Fitting a nanobody to a helical face of a bacterial CARD protein

How can a binder cover a surface where oily and charged side chains lie side by side? Burying leucines is generally favorable, but burying an acid or an amide costs energy unless something replaces the water around it. This is the problem posed by a helical site on a bacterial CARD domain-containing protein, and the binder here is a nanobody of 119 residues.

Target sequence: MASIRRLKKDINYLTDEIVQHGLLINLLYQDVEDKVKDILETALEDRKELMQRVCAKKQTKGVYKQIRKDLIEKVDSSFEKLAELTK

Starting nanobody: QVQLVESGGGLVQAGGSLRLSCTASGRTYSIELTAWFRQAPGKEREFLATVAGRNGRTYYMDSVKGRFTISRDKGKNTVYLQMDSLKPEDTAVYYCTATTRLNLFDYYWGQGTQVTVSS

In silico complex, binder last:
Amino acid sequence: MASIRRLKKDINYLTDEIVQHGLLINLLYQDVEDKVKDILETALEDRKELMQRVCAKKQTKGVYKQIRKDLIEKVDSSFEKLAELTK
Amino acid sequence: QVQLVESGGGLVQAGGSLRLSCTASGRTYSIELTAWFRQAPGKEREFLATVAGRNGRTYYMDSVKGRFTISRDKGKNTVYLQMDSLKPEDTAVYYCTATTRLNLFDYYWGQGTQVTVSS
Repeated sequence: MASIRRLKKDINYLTDEIVQHGLLINLLYQDVEDKVKDILETALEDRKELMQRVCAKKQTKGVYKQIRKDLIEKVDSSFEKLAELTK
Repeated sequence: QVQLVESGGGLVQAGGSLRLSCTASGRTYSIELTAWFRQAPGKEREFLATVAGRNGRTYYMDSVKGRFTISRDKGKNTVYLQMDSLKPEDTAVYYCTATTRLNLFDYYWGQGTQVTVSS
């Protein structure tokens, strides 16, 4: 089981990767700014929500496993949306 | 609000090296990405390299990979472009640009610095 510290690191690391990739796409491709903006804003809000859940005072059994599952799903969705802009 | 100033340009002989600096002022804590571009007369602005403001990850276009290195100085709010093995084709005005967490798509641009590579 990953530690809480590792989960916080993963949330931040993966969110930073999405933001960097989106900003790079916006530098490389024309006419994608509004779509990239929407994708990145969603990713940043997802980070905020996930981090709030990790840091909540009251924790239940299995909550960190569920947070990690949600993180992977949200990250995969964001990268898929970004990849669609490059076609 | 971020202001960028490029420096370090000049005249250099082919095969030589230059180090460009991009110094940021203002609310520099929020810089998410800094990138270098160049523009030769009559040509479109060309993207060269970028560095992420938080994790330091870099990306290079193939045209400069292996010859140019982007890096940053955490303490001085400065991003560098080390240019080695310079060629006359590298002659251009070099610009840095940045975006911030608060204004992800409002790119701040410097005024540029001229690099001239003589044969």

Numbering runs sequentially along each chain, not by an antibody scheme. Every structure and binding effect below, however believable, is computed rather than measured.

At the start, the nanobody's framework residues Phe37 and Phe47 meet the target's Leu27, with Phe47 also reaching Leu24 and Leu28. The binder's CDR loops touch the target's Leu23 and form salt bridges to its Asp16 and Glu17. Each trial alters the best design so far, called the reference, and every substitution is in the nanobody.

What does Glu32→Phe do in CDR1? The variant outperforms the starting design in silico and becomes the reference. The glutamate only grazed the target's Val19 and Leu23, whereas the ring lies against both, and against Asp16 and Gln20. Trading a charge for a broad nonpolar face probably suits this partly oily patch. The binder's Arg54 also gains contacts with the target's Asn12 and Asp16, and its Asn55 with Tyr13.

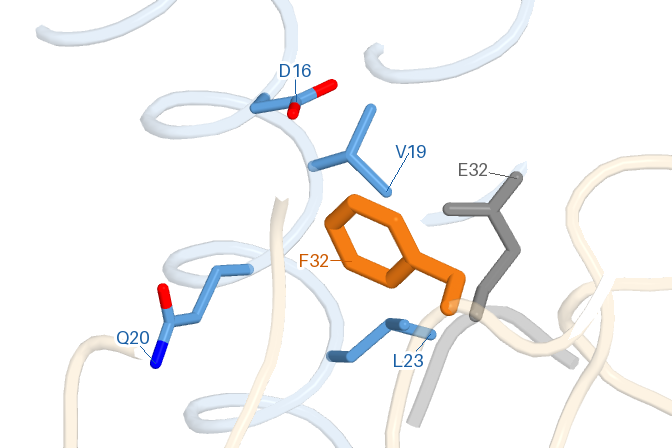
Glu32→Phe, with the old side chain in gray, the new one in orange and the target's Asp16, Val19, Gln20 and Leu23 in blue. Each close-up shows one of several predicted models, with close polar atoms joined by dashes; some don't hold up in repeat predictions, and the text doesn't count them.

How does Phe105→Gly fare in CDR3? It is predicted to destabilize the complex severely. The phenylalanine touched the target's Leu23, Asn26, Glu33, Val36, Lys37 and Leu40, and with glycine the nanobody cannot be placed with confidence. Losing the ring probably removes an anchor, and glycine may also loosen the loop.

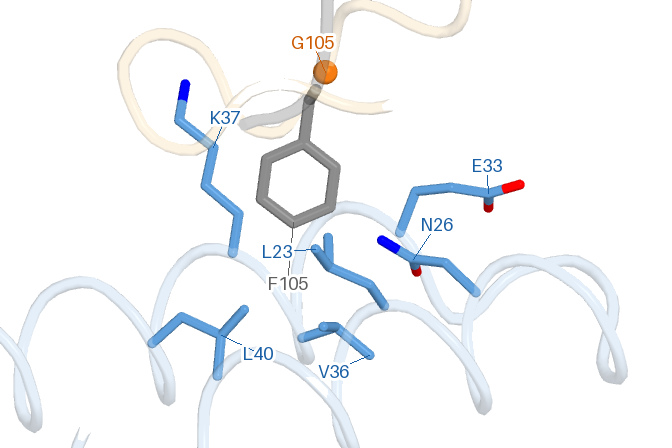
Phe105→Gly, shown with the target's Leu23, Asn26, Glu33, Val36, Lys37 and Leu40.

What follows from Phe32→Ala? This design is expected to be a weaker binder than the reference. Alanine makes a backbone hydrogen bond to the target's Gln20 but gives up the ring's cover of Asp16, Val19 and Leu23. Gains and losses elsewhere are mixed, so the likeliest reading is that a methyl group is too small for the patch.

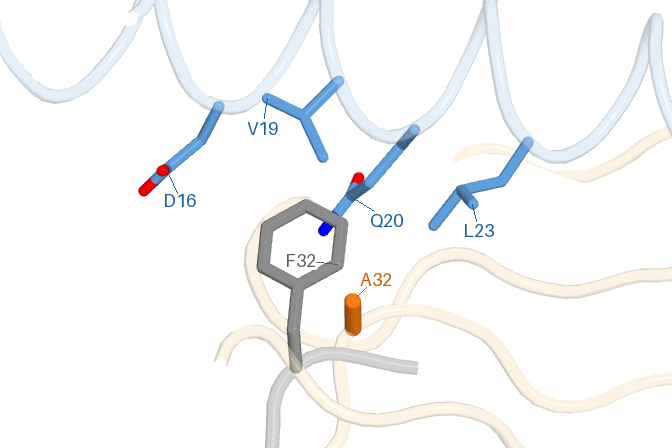
Phe32→Ala beside the target's Asp16, Val19, Gln20 and Leu23.

What is the effect of Tyr107→Trp in CDR3? It is predicted to be beneficial and is carried forward. Both rings rest on the target's Leu27, and the larger indole may cover it more fully. Meanwhile, the binder's Asn55 gains a hydrogen bond to the target's Glu17, and Arg54 withdraws from the target's Asn12, Asp16 and like-charged Arg47. These shifts could also contribute.

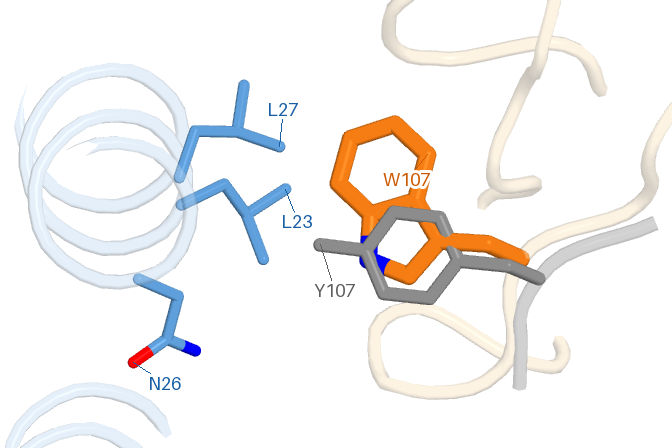
Tyr107→Trp with the target's Leu23, Asn26 and Leu27.

How does the CDR2 pair Arg54→Pro/Tyr59→Leu compare? By the model, it is far less likely to bind. Proline skims the target's Asp16 much as arginine did, but leucine loses the tyrosine's hold on the target's Leu24, and the hydrogen bond from Asn55 to the target's Glu17 disappears. Lost packing, a backbone constrained by proline, or both could be responsible.

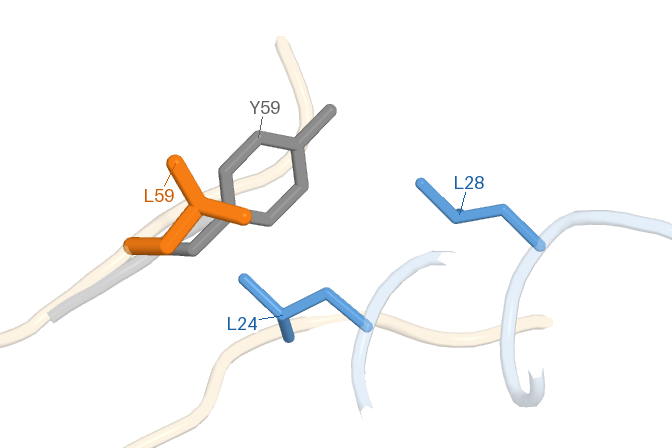
Tyr59→Leu, one of the paired substitutions, with the target's Leu24 and Leu28.

What happens with Phe105→Arg? The variant underperforms badly in silico. In the reference, the ring sits against the target's Leu23, Lys37 and Leu40, while the arginine variant has no reliable bound arrangement. Length alone is apparently not enough, and a positive charge plausibly fits poorly among leucines and next to a lysine.

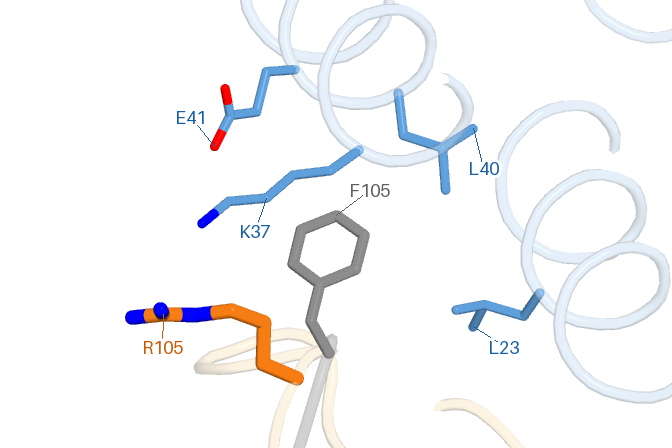
Phe105→Arg, laid onto the earlier design's pose, with the target's Leu23, Lys37, Leu40 and Glu41.

Where does Arg54→Ser leave the design? It is predicted to stabilize the complex, and serine joins the reference. Old and new side chains both merely brush the target's Asp16, so the contacts do not explain the gain. One possibility is that a long, charged side chain has become a burden now that it no longer forms its original salt bridge.

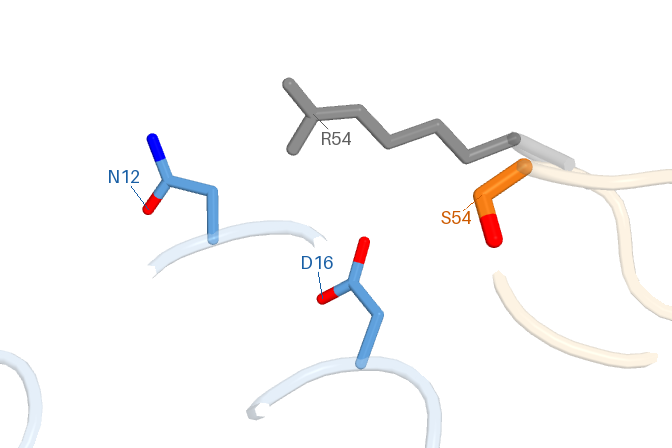
Arg54→Ser near the target's Asn12 and Asp16.

What comes of Phe32→Thr/Trp107→Phe? A much weaker binder is expected. Threonine only grazes the target's Gln20 and Leu23, leaving Asp16 and Val19, while phenylalanine at 107 still meets the target's Leu27. New contacts from the binder's Leu104 and Phe105 do not compensate. Both side chains shrink together, so neither can take the blame alone.

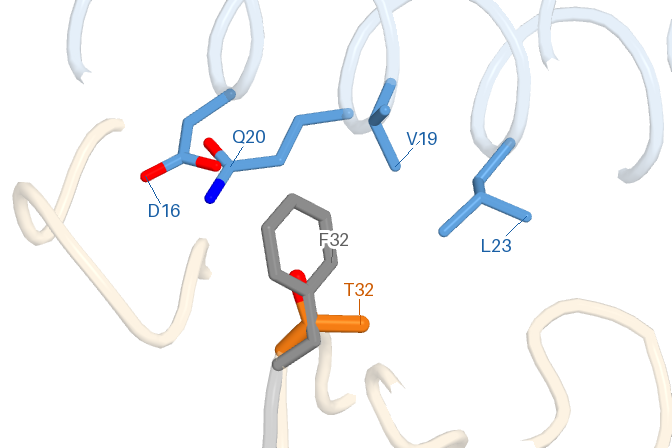
Phe32→Thr, one of the paired substitutions, with the target's Asp16, Val19, Gln20 and Leu23.

How does the model judge Ala35→Pro at the end of CDR1? It predicts a strongly deleterious effect. Proline actually touches the target's Leu27 more firmly than alanine did, so lost contact is not the explanation. Because proline restricts the backbone and lacks an amide hydrogen, it may disturb the nanobody's own fold here.

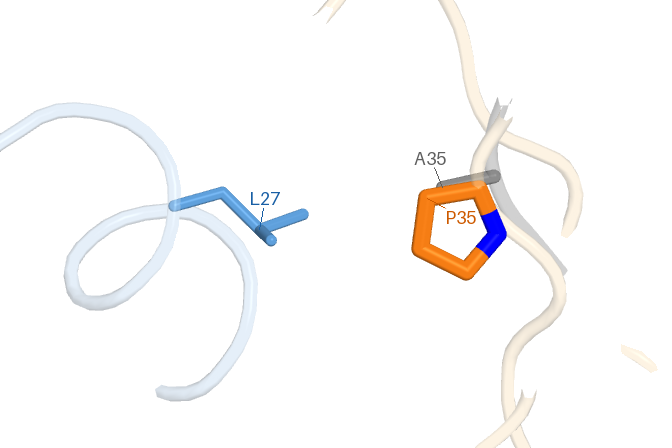
Ala35→Pro next to the target's Leu27.

What about Leu33→Met, also in CDR1? The substitution is predicted to be neutral, and the reference keeps leucine. Methionine preserves the contact with the target's Leu23 and extends to Gln20. The two side chains are similar in size and both nonpolar, which probably lets either do the job.

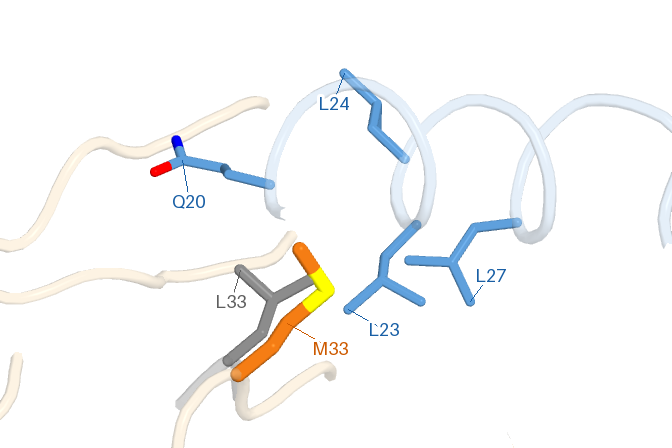
Leu33→Met with the target's Gln20, Leu23, Leu24 and Leu27.

What does Phe32→Glu do in the present background? Restoring the original residue makes binding less likely, by the model. Glutamate reaches the target's Val19 and Leu23 but brings its negative charge close to Asp16. Repulsion and the missing ring probably outweigh gains elsewhere, which include a hydrogen bond from the binder's Ser54 to the target's Gln20.

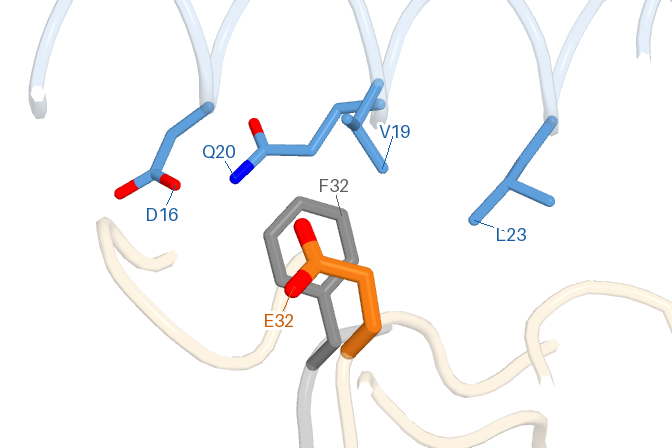
Phe32→Glu among the target's Asp16, Val19, Gln20 and Leu23.

How does Tyr59→Ala turn out? It underperforms the reference in silico. Tyrosine now spans the target's Leu24 and Leu28, whereas alanine reaches only Leu24. The binder's Met61 also loses Leu28, and its Arg57 loses a hydrogen bond to the target's Tyr13. The ring seems both to cover the leucines and to help seat its neighbors.

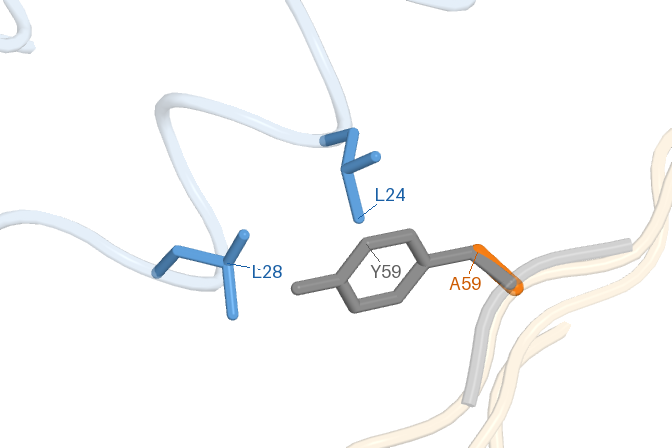
Tyr59→Ala with the target's Leu24 and Leu28.

What is the result of Phe32→Trp/Phe105→Asp? The pair is predicted to destabilize the complex greatly. No trustworthy pose remains to compare with the old contacts, which ran from the target's Asp16 to Leu23 for Phe32 and took in Leu23, Lys37 and Leu40 for Phe105. Aspartate is a plausible culprit, given the glycine and arginine results at 105, but tryptophan's effect cannot be separated from it.

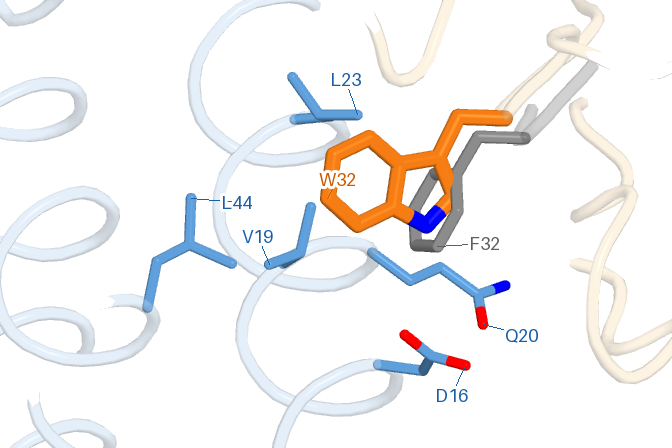
Phe32→Trp, one of the paired substitutions, with the target's Asp16, Val19, Gln20, Leu23 and Leu44.

How does Arg57→His in CDR2 compare? It performs about as well as the reference in silico and is not adopted. Arginine offered a salt bridge to the target's Glu17, a hydrogen bond to Tyr13 and contact with Gln20, while histidine only skims Glu17 and Gln20. Those polar links seem to add little overall, perhaps because water competes well for the same groups.

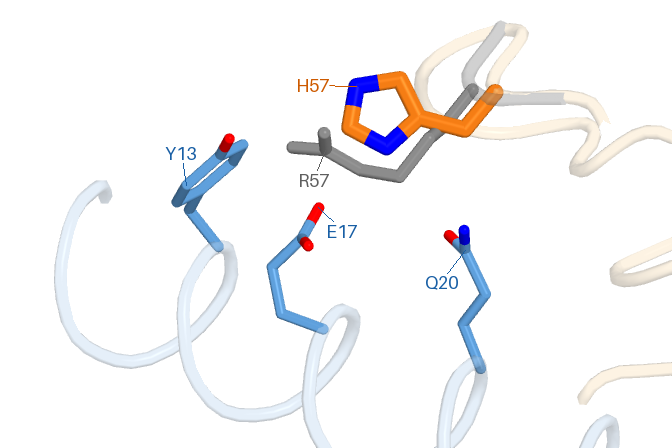
Arg57→His with the target's Tyr13, Glu17 and Gln20.

What does Trp107→Val bring? The design is expected to bind far more weakly. The indole lay on the target's Leu27, and with valine the model settles on no dependable complex. Valine is nonpolar too, so the position appears to need the reach and breadth of a large ring.

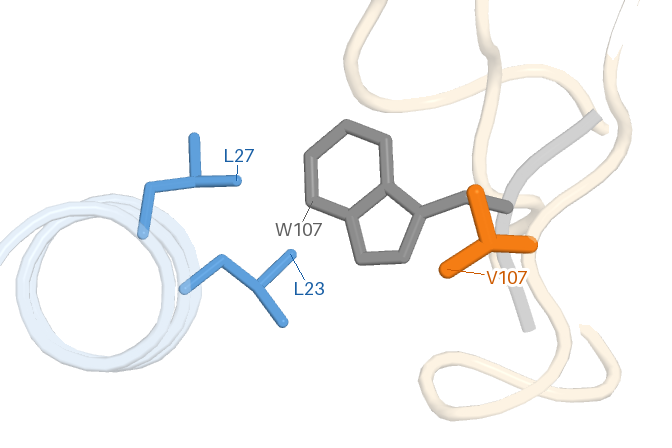
Trp107→Val near the target's Leu23 and Leu27.

How does Gly53→Ala/Leu102→Asp, in CDR2 and CDR3, fare? The pair is predicted to be beneficial, and both substitutions enter the reference. Neither position touches the target consistently, before or after. The binder's Ser54 gains a hydrogen bond to the target's Gln20, while Arg57 loses its bond to Tyr13. An indirect effect on loop shape is conceivable, but the contacts give no clear cause and neither substitution can be credited alone.

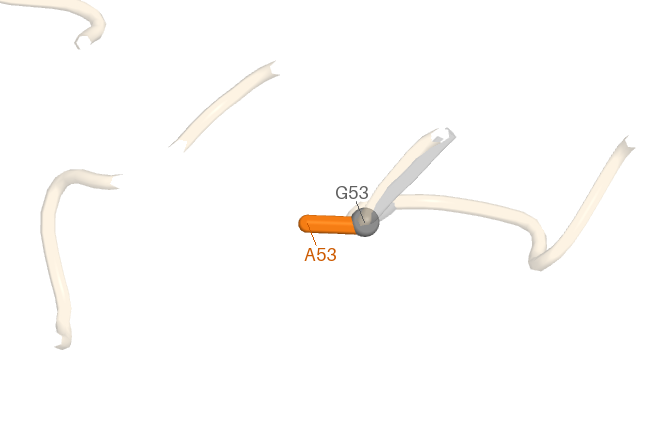
Gly53→Ala, one of the paired substitutions, with no target residue close enough to be drawn.

What happens with Phe32→Tyr? By the model, the variant is much less likely to bind. The ring still meets the target's Val19, Gln20 and Leu23, and it now forms hydrogen bonds to Asp16, including its backbone. The contacts therefore do not account for the drop. The hydroxyl may crowd the helix, or cost more to strip of water than its bonds repay.

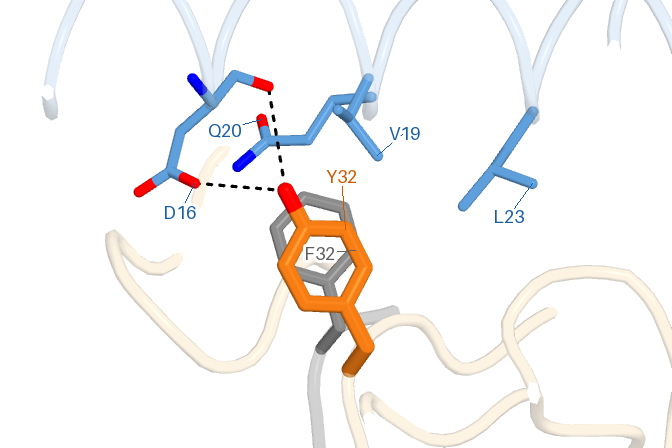
Phe32→Tyr against the target's Asp16, Val19, Gln20 and Leu23.

And what of Phe105→Tyr? Its predicted effect is neutral, so phenylalanine stays. In this reference, the ring lies against the target's Lys37, Leu40 and Glu41. Tyrosine keeps those contacts and adds a hydrogen bond to Glu41. This position seems to have room for a hydroxyl without profiting from it.

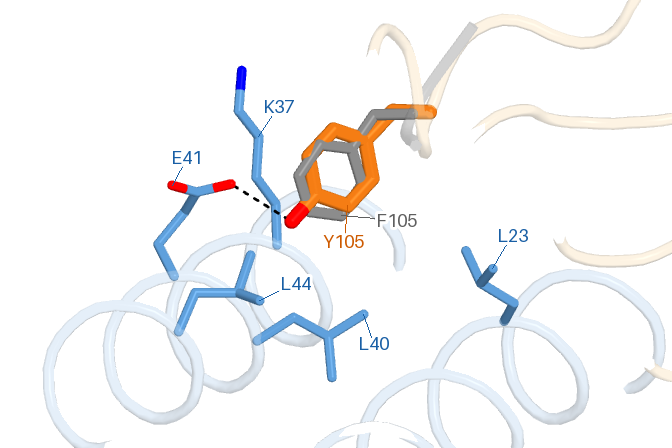
Phe105→Tyr with the target's Leu23, Lys37, Leu40, Glu41 and Leu44.

What follows from Tyr59→Lys? It is predicted to be highly deleterious. Like alanine, lysine retains the target's Leu24 and loses Leu28, yet the penalty is larger. A likely reason is that it both removes the ring and brings a charge to a nonpolar patch.

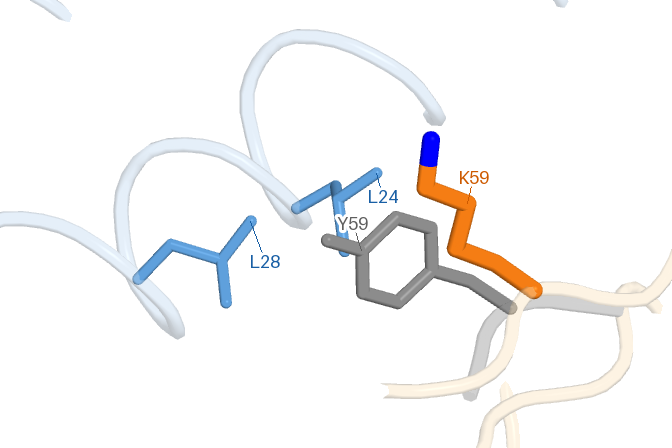
Tyr59→Lys with the target's Leu24 and Leu28.

The best design overall carries Glu32→Phe/Gly53→Ala/Arg54→Ser/Leu102→Asp/Tyr107→Trp. It far outperforms the starting nanobody in silico, and its interface is predicted with confidence.

Final nanobody: QVQLVESGGGLVQAGGSLRLSCTASGRTYSIFLTAWFRQAPGKEREFLATVAASNGRTYYMDSVKGRFTISRDKGKNTVYLQMDSLKPEDTAVYYCTATTRDNLFDWYWGQGTQVTVSS

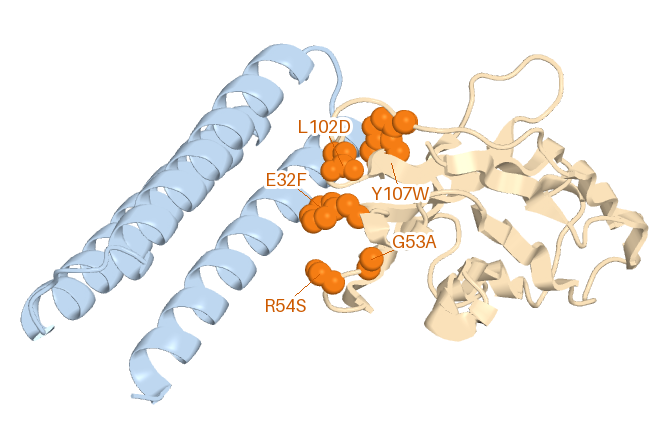
The whole final complex, with the target in pale blue, the binder in pale orange and the side chains that differ from the start as orange spheres.

What, then, does this target want from a binder? The predictions favor aromatic cover of its nonpolar helical face. They prefer phenylalanine at binder position 32, over the target's Val19 and Leu23, and tyrosine at 59, over Leu24 and Leu28. Position 105 takes phenylalanine or tyrosine against the target's Lys37, Leu40 and Glu41, and 107 does best with tryptophan on Leu27. Leucine or methionine serves at 33. The framework's Phe37 and Phe47 also cover the target's leucines, though neither is tested.

The polar rim appears more forgiving. Serine is favored over arginine at binder position 54, the salt bridge from 57 seems dispensable, and Ala53 and Asp102 are supported only as a pair. The predictions argue against shrinking the aromatic anchors, placing charges at 32, 59 or 105, putting proline at 35, and adding a hydroxyl to the ring at 32. On this surface, well-fitted rings are a better guide to predicted binding than extra hydrogen bonds.